The target is the pentacotripeptide-repeat region of a PRORP domain-containing protein from Phytophthora.

Target sequence: MDACLRFRMLDQAMELYDEAVNQAVVLDLPAYDALLRALLDAKRLEEATEILREVSAGEDVIPMENTFLPVLMGLVNAREYGHATELMKQGISRGVEFTSETFHPLLTLAERDSESTDSLIGFLSFIEESWEEYRTFDDFGDEDSDVDDPEDPLRSP

Starting nanobody (VHH), numbered sequentially along the chain: EVQLVESGGGLVQPGGSLRLSCAASGRTSSIVRMAWFRQAPGQEREFVAGIFVRLGVTLYADSVRGRFTNSRDNSKNTLYLQMNSLRAEDTAVYYCAALTKRGVYDMTDPIALDYWGQGTLVTVSS

Predicted starting complex, target first:
């Protein structure tokens, strides 16, 4: 099946998906996985993102961590850090647990950027806050509280 | 409480290099981010470079990307700033700062940082 035929079939699959949504027909998770992968392979990131956002907002199917990862990788590779952050927040609100299987690949991509943009800082801050492994153990240099901190002079309005 | 002490400032010719050090002591395990800021006379403090300590990710201001390298020696709780290809506009007092509160804080905003060193002067002049 040549590339032109696949493009036409993907457009038809998207038309059928839109119709299923309009009629409140629920696809199963394997069907969503296949559609998302096809869209990402075709470089149709925006459409894949919107479908995942819609599925995550719905009540019928809860995406799994591995459903999110390909779309998140596409967003981070495109430097769409705000969209990636919002998708992860949406997944967490639905009970998805993101692990090192997601965080490691995303950080590897983000380190290529190293710009100090608001969206990247927000994304990295969100990962730091969400990554359970980093919340539970210090390397060493455990500092028991000896003295209360003084007021931070730079915190005034 | 955290204490930060900068060192390594000095006078250097344009095109030259300097390496700044920031030694952290006290409750260093509570540090989640460290950053370098600089302040030229009559200017506000400007973000230079920062590190998400646990993630190991470093970020840079556009004005220094490619010329400055931020790194950390975890065993010594020391943040380094390698400054190459220095220019006259890099002349400033350089400050080390740390954040000890978890959360979505913008470490490029000086107001977000809890602890500050006294600064070290870098002068770039022919």
């Amino acid at each position: 099946m040549d590339a032109c035929l696949r493009f036409r079939m993907l457009d038809q699959a998207m038309e059928l998906y839109d119709e299923a949504v309009n009629q409140a027909v629920v696809l199963d998770l394997p069907a969503y996985d296949a559609l998302l992968r096809a869209l990402l392979d075709a470089k149709r990131l925006e459409e894949a993102t919107e479908i995942l956002r819609e599925v995550s907002a719905g009540e019928d199917v809860i995406p799994m961590e591995n459903t999110f990862l390909p779309v998140l990788m596409g967003l981070v590779n495109a430097r769409e850090y705000g969209h990636a952050t919002e998708l992860m927040k949406q997944g967490i609100s639905r009970g998805v647990e993101f692990t090192s299987e997601t965080f490691h690949p995303l950080l590897t991509l983000a380190e290529r950027d190293s710009e100090s943009t608001d969206s990247l800082i927000g994304f990295l801050s969100f990962i730091e806050e969400s990554w359970e492994e980093y919340r539970t153990f210090d390397d060493f240099g455990d500092e028991d509280s000896d003295v209360d901190d003084p007021e931070d002079p730079l915190r005034s309005p | 409480e955290v204490q930060l002490v900068e060192s390594g400032g000095g006078l250097v010719q344009p095109g030259g290099s300097l390496r700044l050090s920031c030694a952290a002591s006290g409750r260093t395990s509570s540090i989640v981010r460290m950053a370098w800021f600089r302040q030229a006379p009559g200017q506000e403090r400007e973000f230079v470079a920062g590190i998400f300590v646990r993630l190991g990710v470093t970020l840079y201001a556009d004005s220094v990307r490619g010329r400055f390298t931020n790194s950390r020696d975890n065993s010594k709780n020391t943040l380094y700033l390698q400054m190459n290809s220095l220019r006259a506009e890099d002349t400033a007092v350089y400050y080390c700062a740390a954040l000890t509160k978890r959360g979505v804080y913008d470490m490029t905003d000086p107001i977000a940082l809890d602890y500050w060193g006294q600064g070290t002067l870098v002068t770039v002049s022919s």

All structures and outcomes described here are computed predictions, and none has been confirmed by experiment.

The first variant combines T58P in CDR2 with R102K in CDR3. Binder T58 only grazes target S114, while binder R102 hydrogen-bonds to the backbone of target E128 and lies near the like-charged target R135. Predicted binding improves relative to the starting design, and both mutations are carried forward. In a shifted pose, P58 rests against target E111 and forms a backbone hydrogen bond to target S114, whereas K102 has no stable contact. Better seating of CDR2 or relief of charge repulsion could be responsible, but the two cannot be separated.

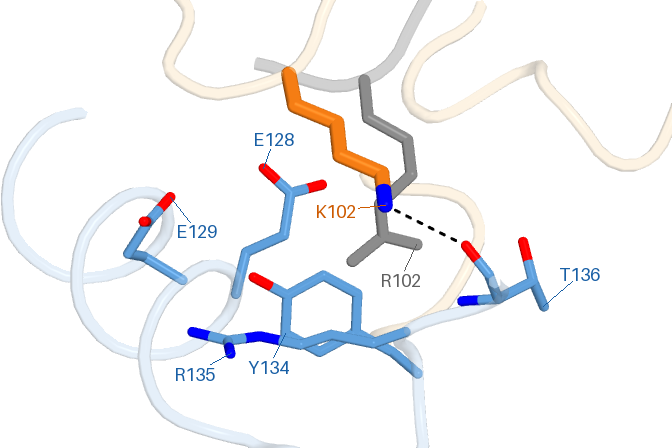
R102K beside target E128, E129, Y134 and R135, with the old side chain in gray, the new one in orange and target residues in blue. Throughout, dashed lines are the polar contacts of just the one model drawn; the text goes by what most predictions agree on, which may be fewer bonds.

S29R in CDR1 and M107F in CDR3 replace residues that make no consistent contact. With both engineered into the binder, the target is predicted to find it a tighter partner, and this variant becomes the running best. R29 brushes target V147 and F107 remains unengaged, but binder Y105 now meets target S125 and E129, hydrogen-bonding to the latter. The gain may therefore arise indirectly, through the change in pose.

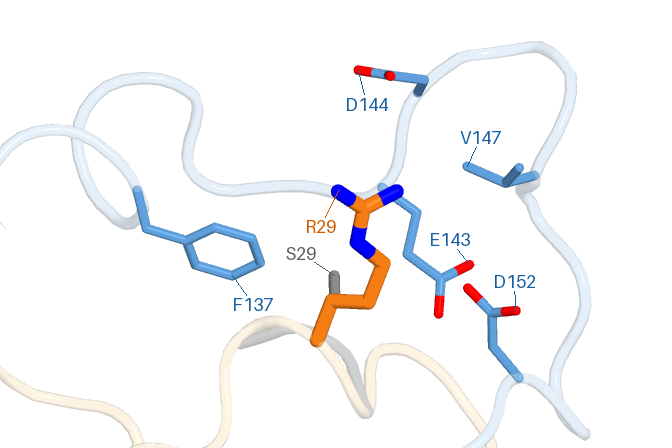
S29R near target F137, E143, D144 and V147, with the old binder laid onto the new pose.

The next variant pairs G26H in CDR1 with L55Y in CDR2. G26 has no regular partner, whereas L55 nestles among target L107, L124, E128 and W131. If these mutations are introduced, binding is expected to weaken sharply. No reliable pose emerges, so new contacts cannot be assigned. Tyrosine may be too large for the leucine's site, although a contribution from H26 cannot be excluded.

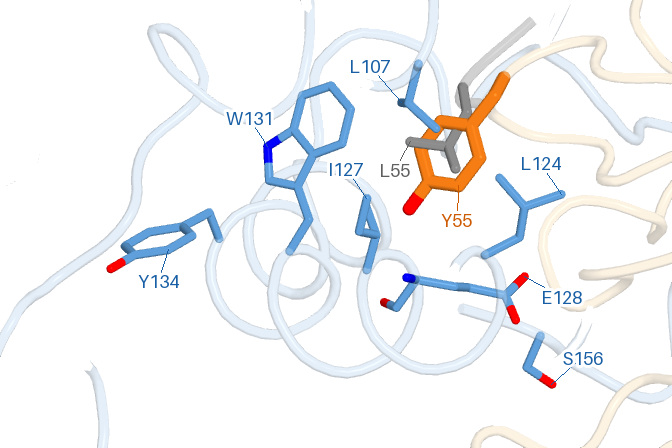
L55Y among target L107, L124, E128 and W131.

F52L alters a CDR2 phenylalanine that lies against target I121, L124 and S125. Predicted binding is greatly weakened relative to the running best, and the binder can no longer be placed with confidence. Since leucine is also hydrophobic, this stretch of target helix probably requires the breadth or flat shape of the ring.

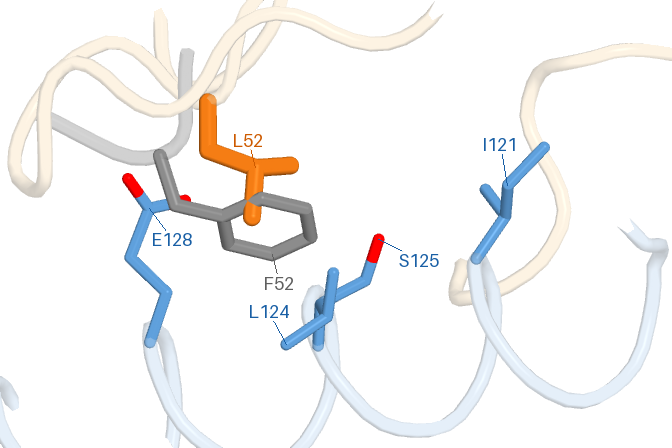
F52L beside target I121, L124, S125 and E128.

R54F replaces a CDR2 arginine that makes only marginal contact with target E128. The target is predicted to find this binder a tighter partner, and the mutation is retained. The pose adjusts, with F54 settling against target E128, W131, E133, Y134 and L154, and binder R27 gaining hydrogen bonds to the backbone of target F140 and G141. A phenyl ring plausibly buries the aromatic and aliphatic surface here better than a flexible, charged side chain does.

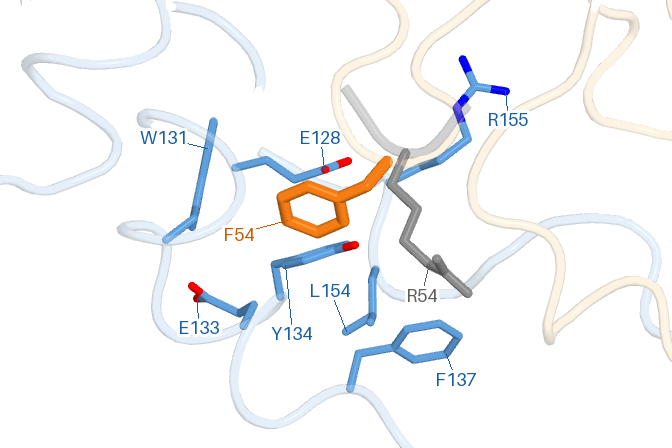
R54F among target E128, W131, E133, Y134 and L154.

F54Y adds a hydroxyl to that ring, and the accompanying L59Q changes a CDR2 leucine that contacts target S114, S116, L120, I121 and L124. With both introduced, modelled binding weakens severely, and no dependable pose is found. Each mutation brings a polar group into a partly hydrophobic site, so either or both may incur a penalty on burial.

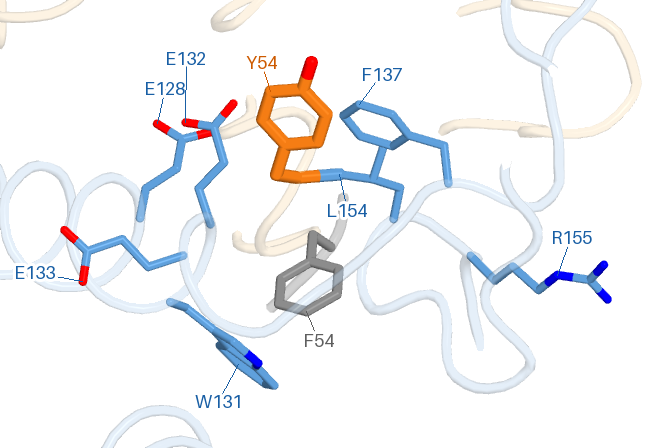
F54Y near target E128, W131, E133, F137 and L154.

L59A alone shortens the same leucine, which spans the target loop at S114 and S116 and the helix at L120, I121 and L124. Computed binding falls far below that of the running best. Of these partners A59 keeps only I121, and binder F47 loses target S116 as the pose moves. Contacts gained elsewhere do not compensate, suggesting that the leucine's bulk is needed to fill the space between loop and helix.

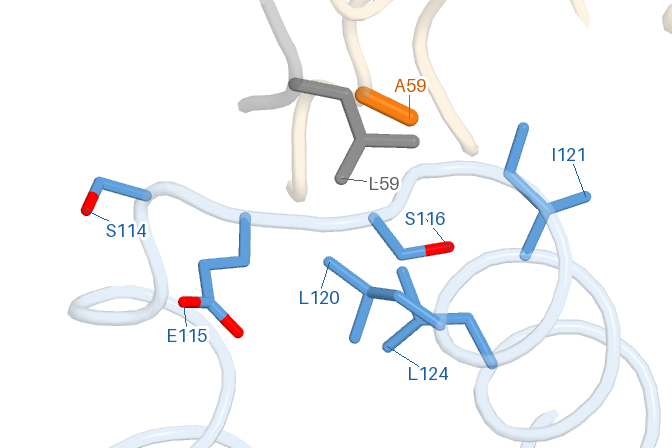
L59A beside target S114, S116, L120, I121 and L124.

F54R and V57I both lie in CDR2, where F54 occupies the patch around target W131 and Y134, and V57 touches target L107 and L124. If the pair is engineered in, the target is expected to find the binder a looser partner. R54 contacts target Y134 and F137, with a backbone hydrogen bond to the former, but gives up W131 and L154. I57 keeps the valine's partners and adds target E111. The earlier result for R54F alone points to the lost ring as the likelier cause.

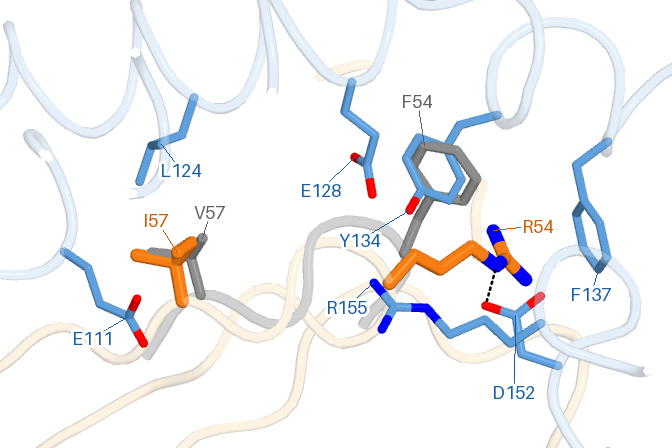
F54R and V57I with target E111, L124, E128, Y134 and F137.

In CDR1, G26T changes an unengaged glycine, and R29V removes an arginine that skims target F137, D139, F140, V147 and P153. With these mutations, binding is predicted to stay about the same, and the running best stands. Neither new residue holds a contact, and binder R27 loses its hydrogen bonds to the target backbone. Those bonds may be worth little, or may be offset as binder F54 reaches target F137 and binder K102 bonds to the backbone of target R135.

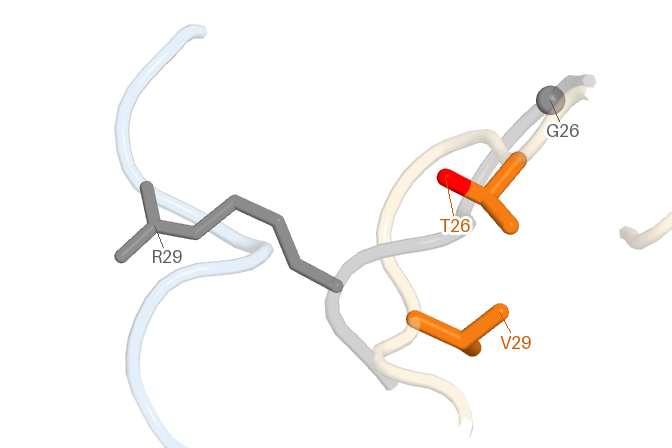
R29V and G26T, with the old binder laid onto the new pose and no target residue near enough to draw.

F52R puts a charged side chain in place of the ring that covers target L124 and S125. Predicted binding is much weaker than for the running best, and the complex has no trustworthy arrangement. Arginine would presumably have to shed water against a largely uncharged surface while also failing to reproduce the ring's fit.

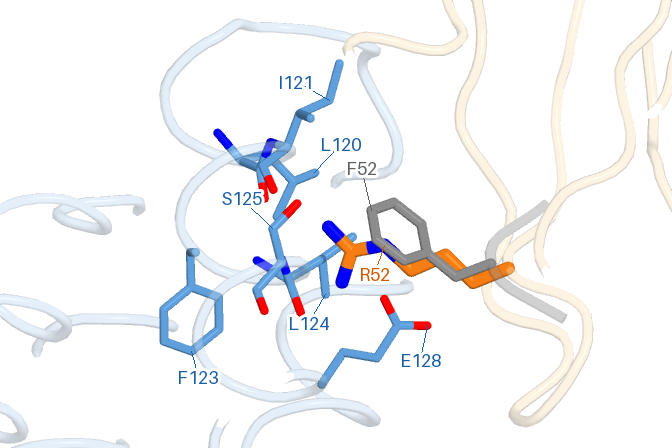
F52R near target I121, L124, S125 and E128, with the variant laid onto the earlier design's pose.

T28D changes a CDR1 threonine in glancing contact with target D148. The target is predicted to find this binder an essentially unchanged partner, and the mutation is not adopted. D28 lightly touches target F140, while binder S30 gains a hydrogen bond to the backbone of target D139. The position appears peripheral enough to tolerate a negative charge, even near an acidic loop.

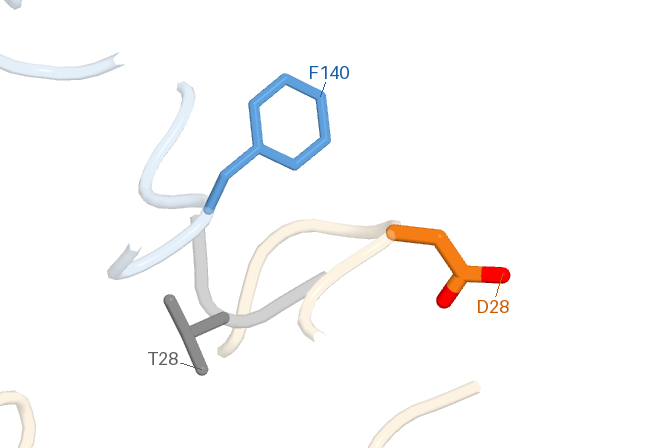
T28D beside target F140, with the old binder laid onto the new pose.

F54K substitutes lysine for the ring lodged among target E128, W131, E133, Y134 and L154. If it is introduced, binding is expected to weaken greatly. K54 rests only against target F137, having left all of the ring's partners. Despite the nearby glutamates, this site seems to reward nonpolar coverage more than positive charge, in agreement with the arginine variants.

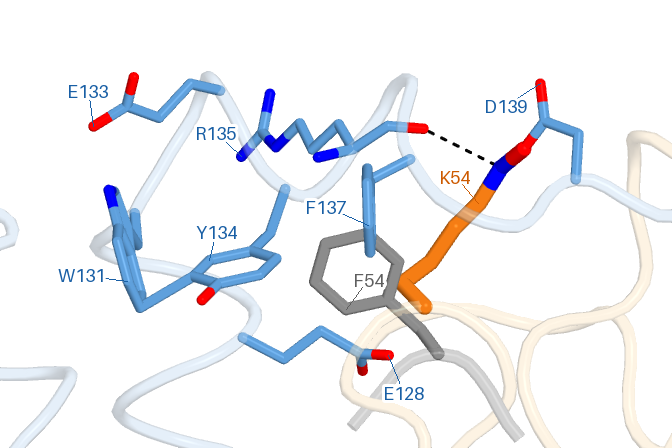
F54K with target E128, W131, E133, Y134 and F137.

V32I enlarges a CDR1 residue at the fringe of target E128 and Y134, while F52V shrinks the side chain over target L124 and S125. Modelled binding drops far below that of the running best, with no credible pose from which to read contacts. The mutations are not tested separately, but the result matches the other replacements that remove the ring at position 52.

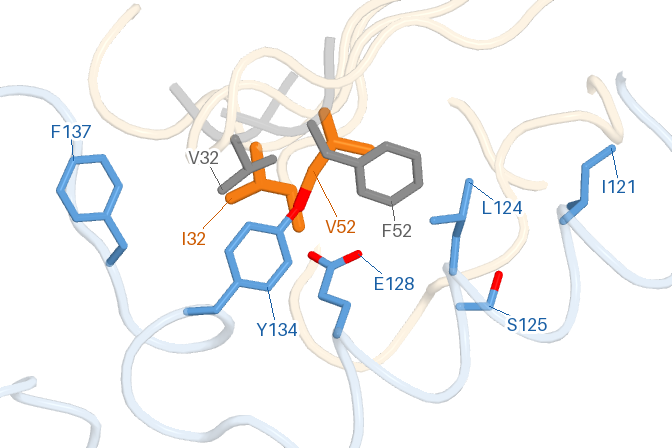
F52V and V32I near target I121, L124, S125, E128 and Y134.

F52Y keeps a ring at the position facing target L124 and S125, and is combined with P58V, which replaces the proline that engages target E111 and S114. The target is predicted to find this binder a looser partner. Y52 stays against target L124 and hydrogen-bonds to target S125 and the backbone of I121, whereas V58 retains only a faint contact with target S114. The milder loss than in other variants at position 52 fits a preference for an aromatic residue. The remaining cost could reflect burial of the hydroxyl, loss of the proline, or both.

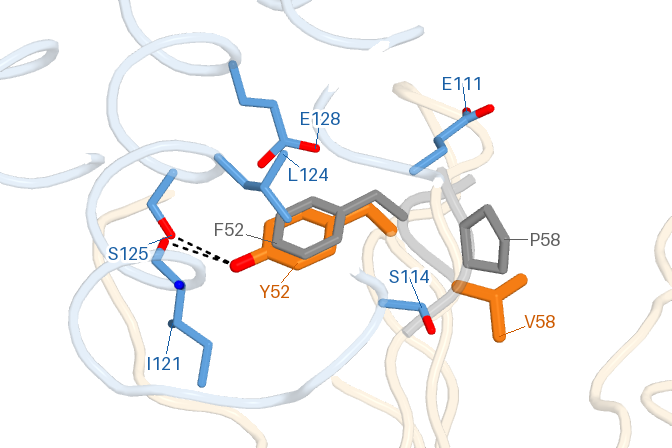
F52Y and P58V with target E111, S114, I121, L124 and S125.

R29S and F54R restore the starting residues where R29 skims the target loop around F140 and F54 sits against target W131 and its neighbours. With both introduced, binding is predicted to weaken. S29 has no lasting contact, and R54 engages only target Y134, lying against it and hydrogen-bonding to its backbone. As R29 has already been replaced without evident cost, reduced packing at position 54 is the more probable explanation.

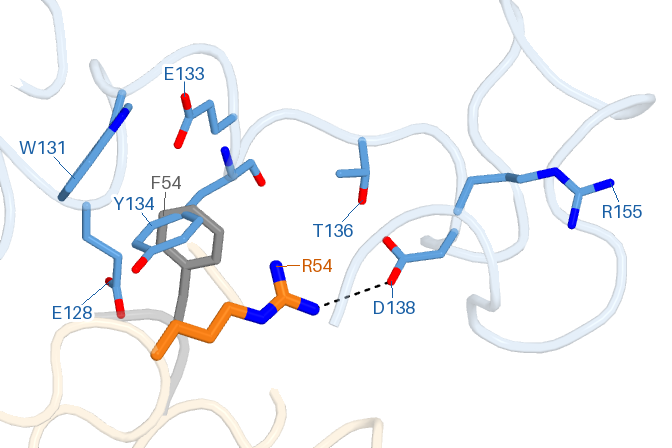
F54R near target E128, W131, E133 and Y134.

F54Y and L55V alter adjacent CDR2 residues that share target E128 and W131, with L55 also reaching target L107 and L124. Predicted binding is greatly weakened relative to the running best. Y54 contacts target E128, Y134 and F137 and hydrogen-bonds to the backbone of E133 and Y134, while V55 keeps only target L107. Neither now covers W131, and the new hydrogen bonds apparently cannot replace the lost packing, although the share of each mutation is unknown.

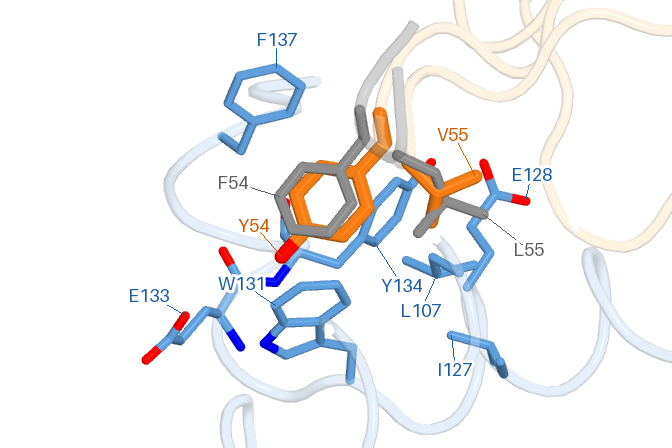
F54Y and L55V among target L107, E128, W131, E133, Y134 and F137.

The best design overall carries S29R, R54F, T58P, R102K and M107F. It is predicted to bind far better than the starting nanobody, and its interface is modelled with confidence.

Final sequence: EVQLVESGGGLVQPGGSLRLSCAASGRTRSIVRMAWFRQAPGQEREFVAGIFVFLGVPLYADSVRGRFTNSRDNSKNTLYLQMNSLRAEDTAVYYCAALTKKGVYDFTDPIALDYWGQGTLVTVSS

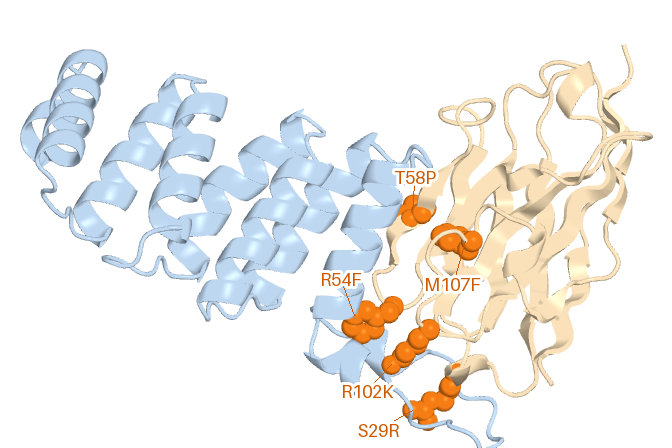
The whole final complex, with the target in pale blue, the binder in pale orange and side chains that differ from the start as orange spheres.

The predictions favor a binder whose CDR2 lays closely fitted hydrophobic side chains along the target's helices. Phenylalanine is preferred at binder position 52, over target L124 and S125, and at position 54, against target W131, Y134 and L154. Leucine is preferred at position 59, over target L120, I121 and L124. Single mutations support each of these choices, while the case for binder L55 and P58 rests on paired mutations and their contacts.

Polar contacts surround this core in the final model. Binder R33, R65 and R72 form salt bridges with target E128, E115 and E151, respectively, and binder Y60 hydrogen-bonds to target S114 and S116, although none of these is tested by mutation. Binder K102 also reaches the backbone of target Y134 and F137, and CDR1 positions 28 and 29 appear more permissive than the core. The predictions argue against shortening the core side chains, placing positive charge at position 52 or 54, and exchanging nonpolar packing for additional hydrogen bonds.